# Nanobody design against a Lactococcus DUF6985 domain-containing protein

The starting design is a 115-residue nanobody that sits against loops, strands and a C-terminal helix of its target, a DUF6985 domain-containing protein from Lactococcus. All structures and binding effects described here are predicted by computation, not measured in a laboratory.

Target sequence: MENKVFGDVQFDYGWKTNLEFEFLGTVFFLVVNAKSYFEDEGITENQENAYTYFLQNRVEIQKKIENILLNSVSLQSKNRFTPNCLLIERDGKMGILFDDKADLDNGIVVTIIPELKILTQDEYL

Starting design: QLQLVESGGGLVQAGGSMRLSCAASRNIVRFDVGWHRQAPGKQRELVAKITRDGAAYADSVKGRFTISRDNTKNTVYLQMNSLKVEDTAVYYCAAFSYRRQKLYWGQGTQVTVSS

Numbering is sequential along each chain and follows no antibody scheme. Binder D32, H36, K49, F96 and L103 surround target Y13, while CDR2 and framework L46 cover target Y37 and F38. Binder R30, R52 and Y98 gather around the target's last residue, L125.

Each variant is made from and compared with the parent sequence, the best design so far. Replacements are always in the binder.

1. R30→I and D53→T. R30 forms a salt bridge with target D122, hydrogen-bonds to N106 and the D105 backbone, and rests against Q121 and L125. D53 pairs with target K35 but lies near the like-charged E89. Predicted affinity for the target is maintained, and the parent sequence stays. I30 keeps only nonpolar contact with target D122 and L125, and T53 grazes Y37. The lost polar bonds seem to add little net benefit, though the replacements could offset each other.

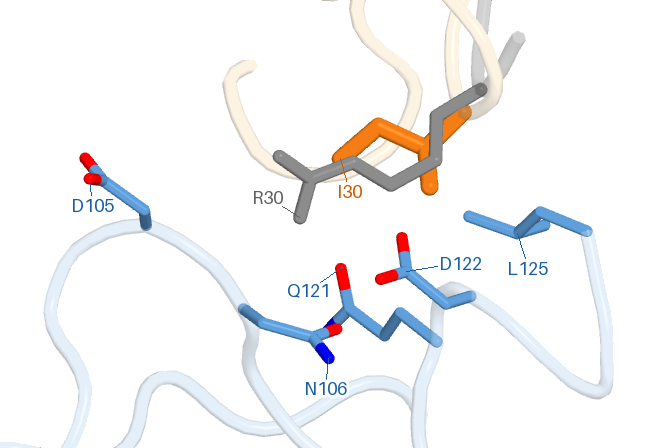
R30→I beside target D105, N106, Q121, D122 and L125, with the old side chain gray, the new one orange and target residues blue. The close-ups each come from a single predicted structure, whose polar contacts are dashed; only those that persist from model to model count as bonds in the text.

2. A94→L and Q101→M, both in CDR3. A94 only brushes target Y13, while Q101 hydrogen-bonds to target K16 and N33 and touches V31. This binder should bind less avidly than the parent sequence, which is kept. It has no reliably modelled complex, so contacts cannot show which replacement is responsible.

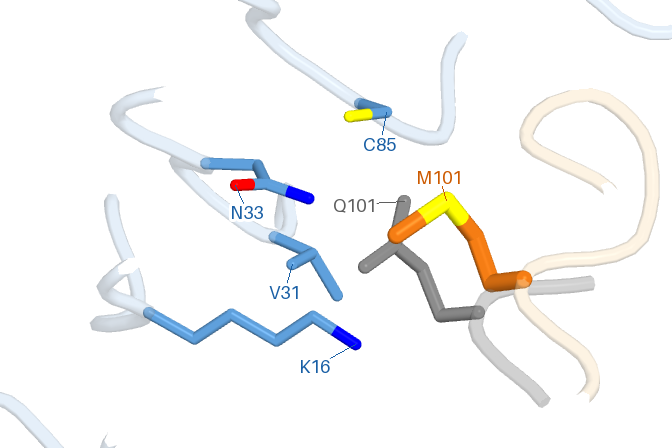
Q101→M with target K16, V31, N33 and C85.

3. R30→T. This time the CDR1 arginine that bonds to target D105, N106 and D122 is replaced alone. The prediction is that the variant binds about the same, so the parent sequence stands. T30 lies against target D122 and L125 without those bonds. A likely explanation is that arginine's polar contacts only just repay the cost of shedding water.

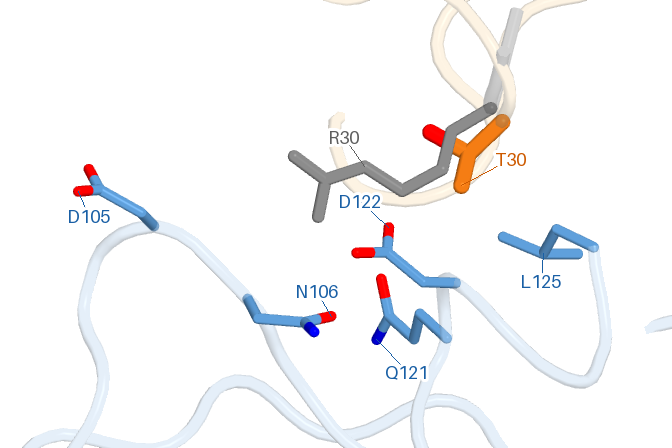
R30→T with target D105, N106, Q121, D122 and L125.

4. F31→S and Y98→L. F31 in CDR1 has no lasting target contact, whereas Y98 in CDR3 lies against target K35, L87 and L125. Predicted affinity worsens, and neither replacement is kept. No dependable binding geometry emerges. Losing the tyrosine's broad ring is a plausible cause, but this pair does not isolate it.

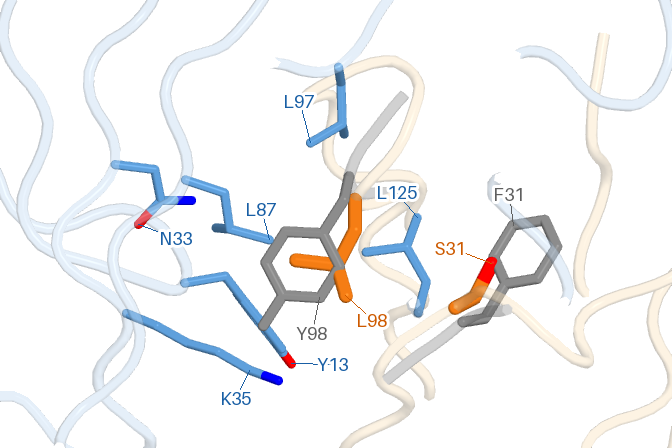
Y98→L and F31→S with target Y13, N33, K35, L87, L97 and L125.

5. R52→W and A94→I. R52 in CDR2 rests on target Y124 and L125 and hydrogen-bonds to their backbone, and A94 sits at the edge of target Y13. This binder should bind far less avidly than the parent sequence and is dropped. Its placement is uncertain. Tryptophan may fail to replace arginine's polar contacts, or branched isoleucine may crowd a space suited to alanine.

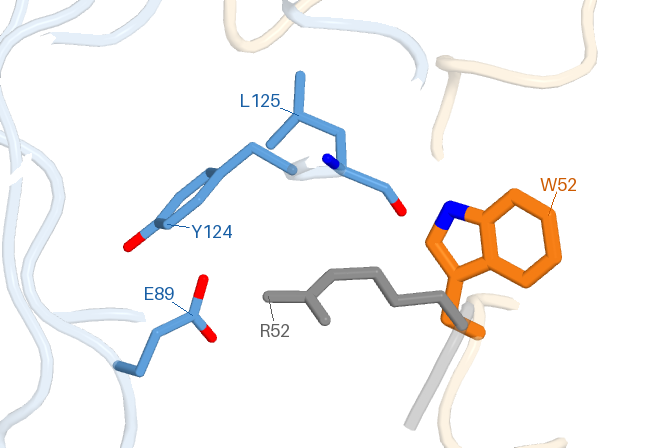
R52→W with target E89, Y124 and L125.

6. T51→D and R52→K, neighbours in CDR2. T51 touches target Y37, and R52 holds the backbone of target Y124 and L125. The prediction is that the variant binds better, and it becomes the parent sequence. D51 stays against target Y37, adds a hydrogen bond to it and forms a salt bridge with K35. K52 gives up the backbone bonds but still touches target Y124 and L125, and now pairs with E89, though close to the positive K35. The likely benefit is an acid and a base facing their opposites on the target, with neither replacement separately credited.

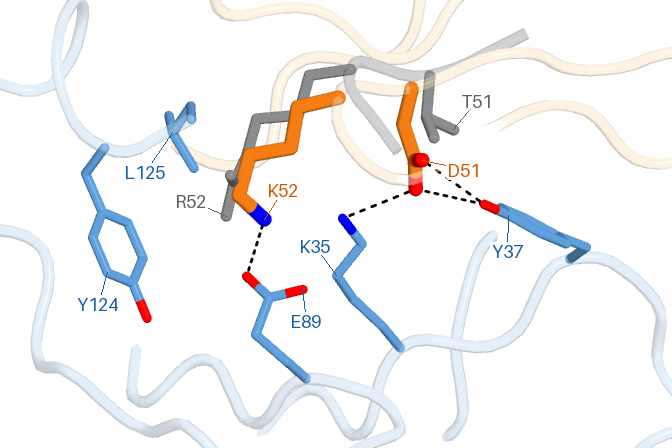
T51→D and R52→K with target K35, Y37, E89, Y124 and L125.

7. F96→I and Y98→D. In CDR3, F96 lies against target Y13, and Y98 against target K35, L87 and L125. Predicted affinity worsens sharply, and the parent sequence is retained. The complex cannot be modelled with confidence. Removing both rings probably costs packing, and aspartate would put a charge beside the target's leucines.

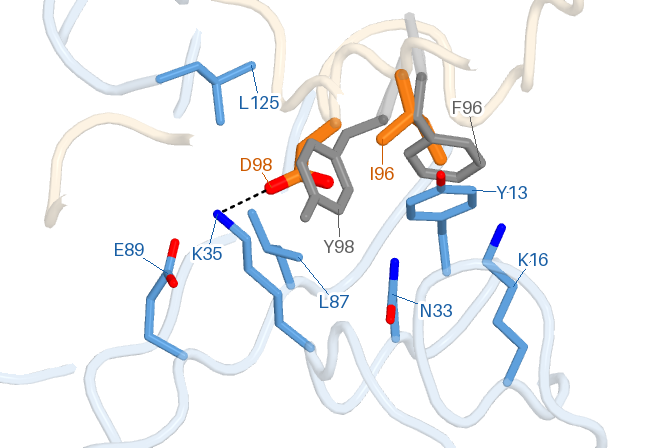
F96→I and Y98→D with target Y13, K16, K35, L87 and L125.

8. Q101→R. The glutamine hydrogen-bonds to target K16 and N33 and touches V31, all on strands. This binder should bind less avidly than the parent sequence and is set aside. R101 only skims target V31 and N84. Elsewhere, binder R30 loses target Q121, and binder Y98 loses target K35. A longer, positive side chain may fit poorly this close to target K16.

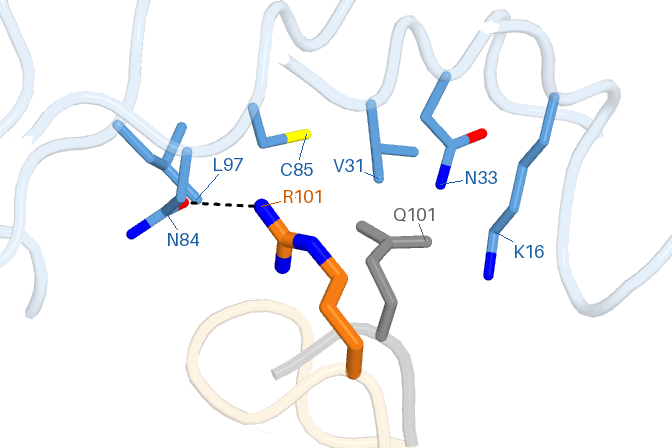
Q101→R with target K16, V31, N33, N84, C85 and L97.

9. Y98→L. The ring that touches target K35, L87 and L125 is now replaced on its own. The prediction is that the variant binds worse, so tyrosine stays. L98 reaches target L87 and L125 but not K35, and binder K52 slips off target Y124. New contacts from binder R99 to target Q121, and from binder Q101 to target N33 and C85, do not compensate. The site seems to prefer a broad aromatic ring to a smaller hydrophobic group.

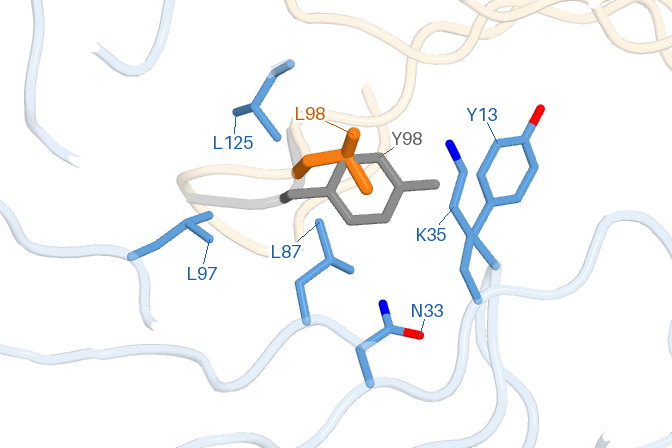
Y98→L with target Y13, N33, K35, L87, L97 and L125.

10. K52→M. The lysine pairs with target E89 and lies along Y124 and L125, near K35. Predicted affinity worsens greatly, and lysine is kept. There is no trustworthy complex to inspect. Methionine has a similar length but lacks the charged tip, which suggests that nonpolar packing alone is insufficient beside target E89.

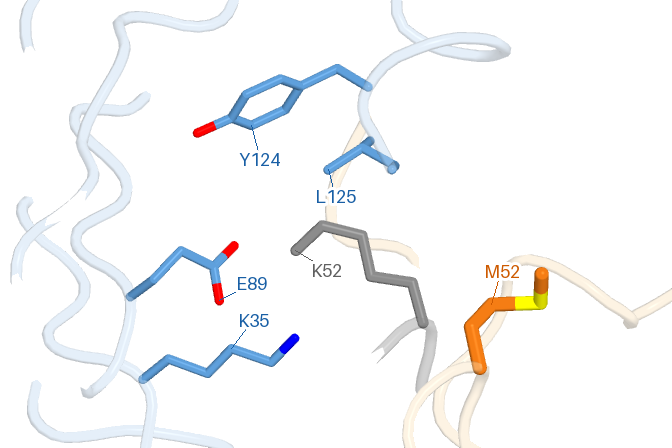
K52→M with target K35, E89, Y124 and L125.

11. R26→H and R30→K, both in CDR1. R26 grazes target D105, while R30 bonds to the D105 backbone, pairs with D122 and touches Q121 and L125. This binder should bind about as avidly as the parent sequence, which remains in place. H26 has no persistent contact, and K30 preserves the interactions with target D105, D122 and L125. Lysine appears to be an adequate stand-in for arginine here.

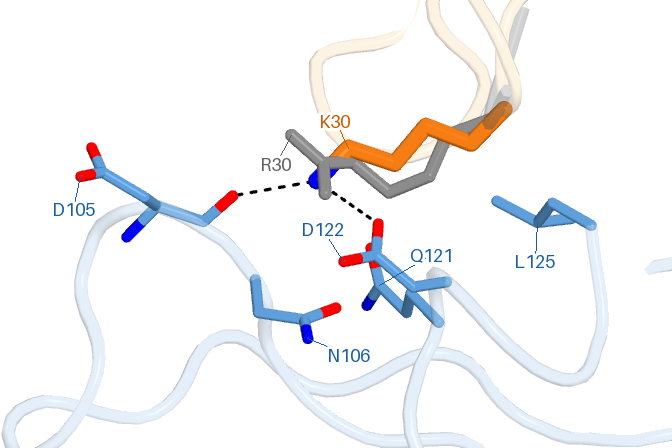
R30→K with target D105, N106, Q121, D122 and L125.

12. F31→D. This CDR1 phenylalanine makes no consistent contact with the target. The prediction is that the variant binds far better, and it becomes the parent sequence. D31 makes no consistent contact either. The backbone of binder G34 gains a hydrogen bond to target Y13, and binder Q101 meets target C85 while losing its bond to K16. Binder R30 leaves target Q121, and binder R99 loses its salt bridge with target D99. These shifts do not clearly explain so large a gain. Aspartate may favor a loop shape that seats the binder better.

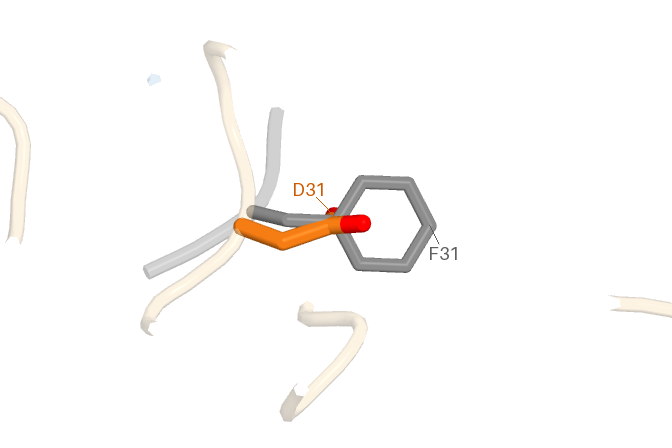
F31→D, with no target residue near enough to be drawn.

13. K52→R and R100→Y. K52 pairs with target E89 and touches L125, while R100 in CDR3 has no stable contact. Predicted affinity worsens, and the parent sequence is unchanged. R52 touches target L125 but does not pair with E89, and Y100 finds no steady partner. Binder R99 regains its salt bridge with target D99. The lost E89 pairing is the likeliest cause, although an effect of Y100 cannot be excluded.

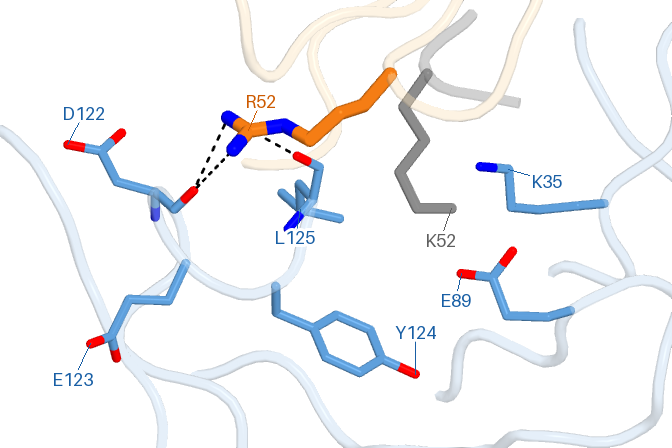
K52→R with target K35, E89, D122, E123, Y124 and L125.

14. A94→Y and F96→Y. A94 lightly touches target Y13, and F96 rests against target Y13 and K16. This binder should bind far less avidly than the parent sequence and is not carried forward. Its position on the target is unresolved. The space around target Y13 may be too tight for an extra ring, an extra hydroxyl or both.

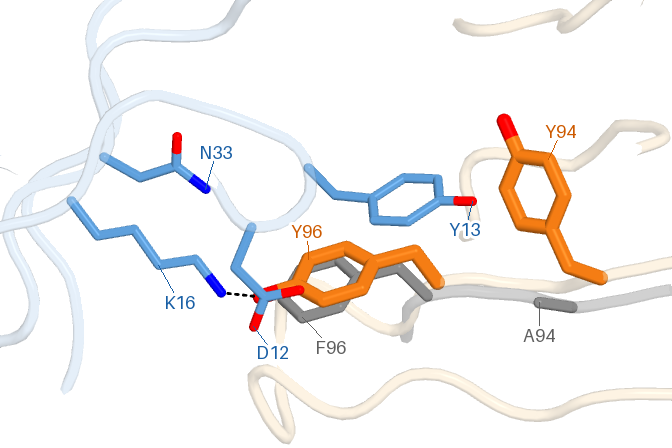
A94→Y and F96→Y with target D12, Y13, K16 and N33.

15. R30→Y and G54→W. R30 engages target D105, D122 and L125, and the backbone of G54 in CDR2 hydrogen-bonds to target Y37. The prediction is that the variant binds far worse, so the parent sequence stays. No convincing complex is obtained. Since position 30 tolerates isoleucine, threonine and lysine, suspicion falls on replacing glycine, which allows backbone angles that tryptophan disfavors. A clash from Y30 remains possible.

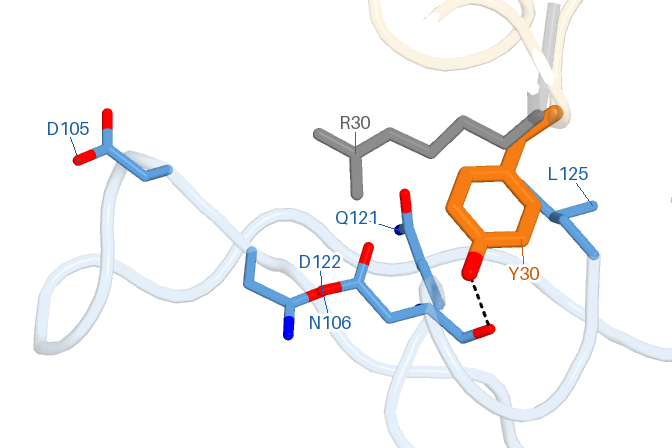
R30→Y with target D105, N106, Q121, D122 and L125.

16. V29→G and R99→Y. V29 in CDR1 has no regular target contact. R99 in CDR3 hydrogen-bonds to the backbone of target L104 and touches D105 and N106. Predicted affinity improves, and this variant becomes the parent sequence. Y99 keeps the backbone bond and lies against target D99, L104 and G107. G29 just reaches target L125, and binder K49 gains a hydrogen bond to the backbone of target Y37. The ring may fit this target loop better, and glycine may let CDR1 settle, but their contributions are not separated.

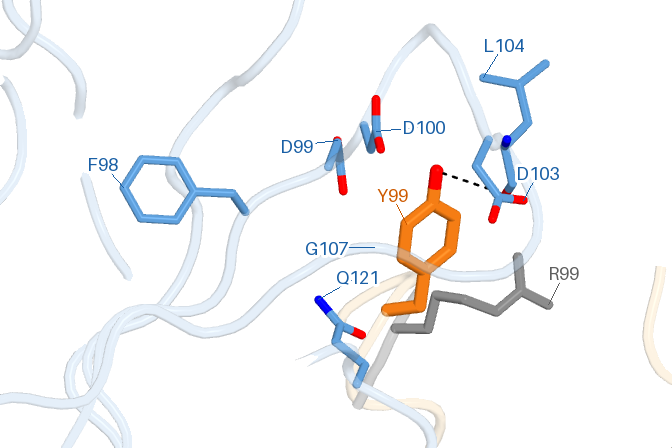
R99→Y with target F98, D99, D100, D103, L104, G107 and Q121.

17. K52→H and D53→V. K52 pairs with target E89 and touches Y124 and L125, while D53 places a like charge near E89. This binder should bind about as avidly as the parent sequence, which is retained. H52 hydrogen-bonds to target E89 and touches L125, and V53 brushes Y37 and E89. A hydrogen bond may be enough at position 52, or removing the repulsion from D53 may offset a loss.

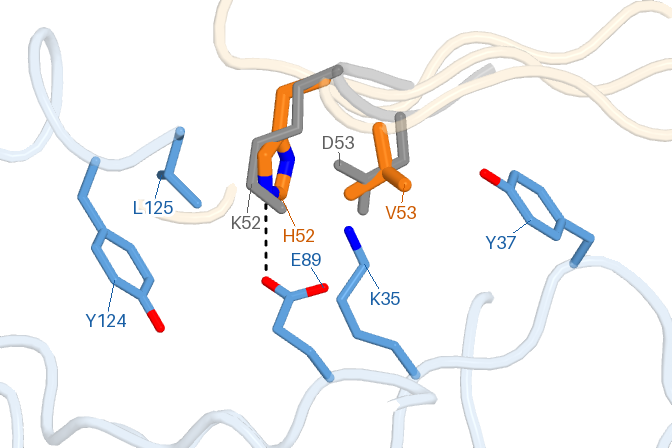
K52→H and D53→V with target K35, Y37, E89, Y124 and L125.

The best design overall is variant 16, which carries V29→G, F31→D, T51→D, R52→K and R99→Y. It is predicted to bind far better than the starting design, and its interface is modelled with confidence.

Final design: QLQLVESGGGLVQAGGSMRLSCAASRNIGRDDVGWHRQAPGKQRELVAKIDKDGAAYADSVKGRFTISRDNTKNTVYLQMNSLKVEDTAVYYCAAFSYYRQKLYWGQGTQVTVSS

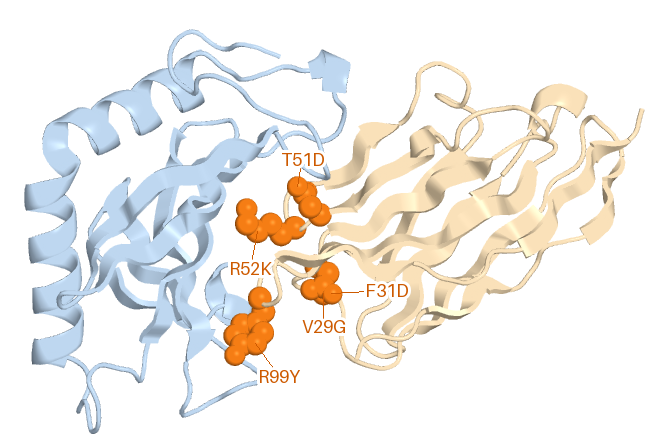
The final complex, with the target pale blue, the binder pale orange and the side chains that differ from the start as orange spheres.

Against this target, the predictions favor aromatic side chains in CDR3. Binder F96 meets target Y13 and K16, binder Y98 meets target L87, L97 and L125, and binder Y99 lies on the target loop around L104. Of these, only Y98 is tested alone. Binder D32, G34, H36, K49 and L103 complete the site around target Y13, and binder L46, A56 and A58 cover target F38, though none of these is varied.

In CDR2, the predictions favor polar partners for the target's charges: aspartate at 51 facing target K35 and Y37, and lysine, or possibly histidine, at 52 reaching target E89. In CDR1, they strongly favor aspartate over phenylalanine at 31 despite its lack of steady contact, whereas position 30 accepts several side chains despite its bonds to the target.

The predictions argue against methionine at binder position 52, leucine at 98 and arginine at 101. On the less certain evidence of paired replacements, they also favor keeping alanine at 94 and glycine at 54 over adding bulk at either.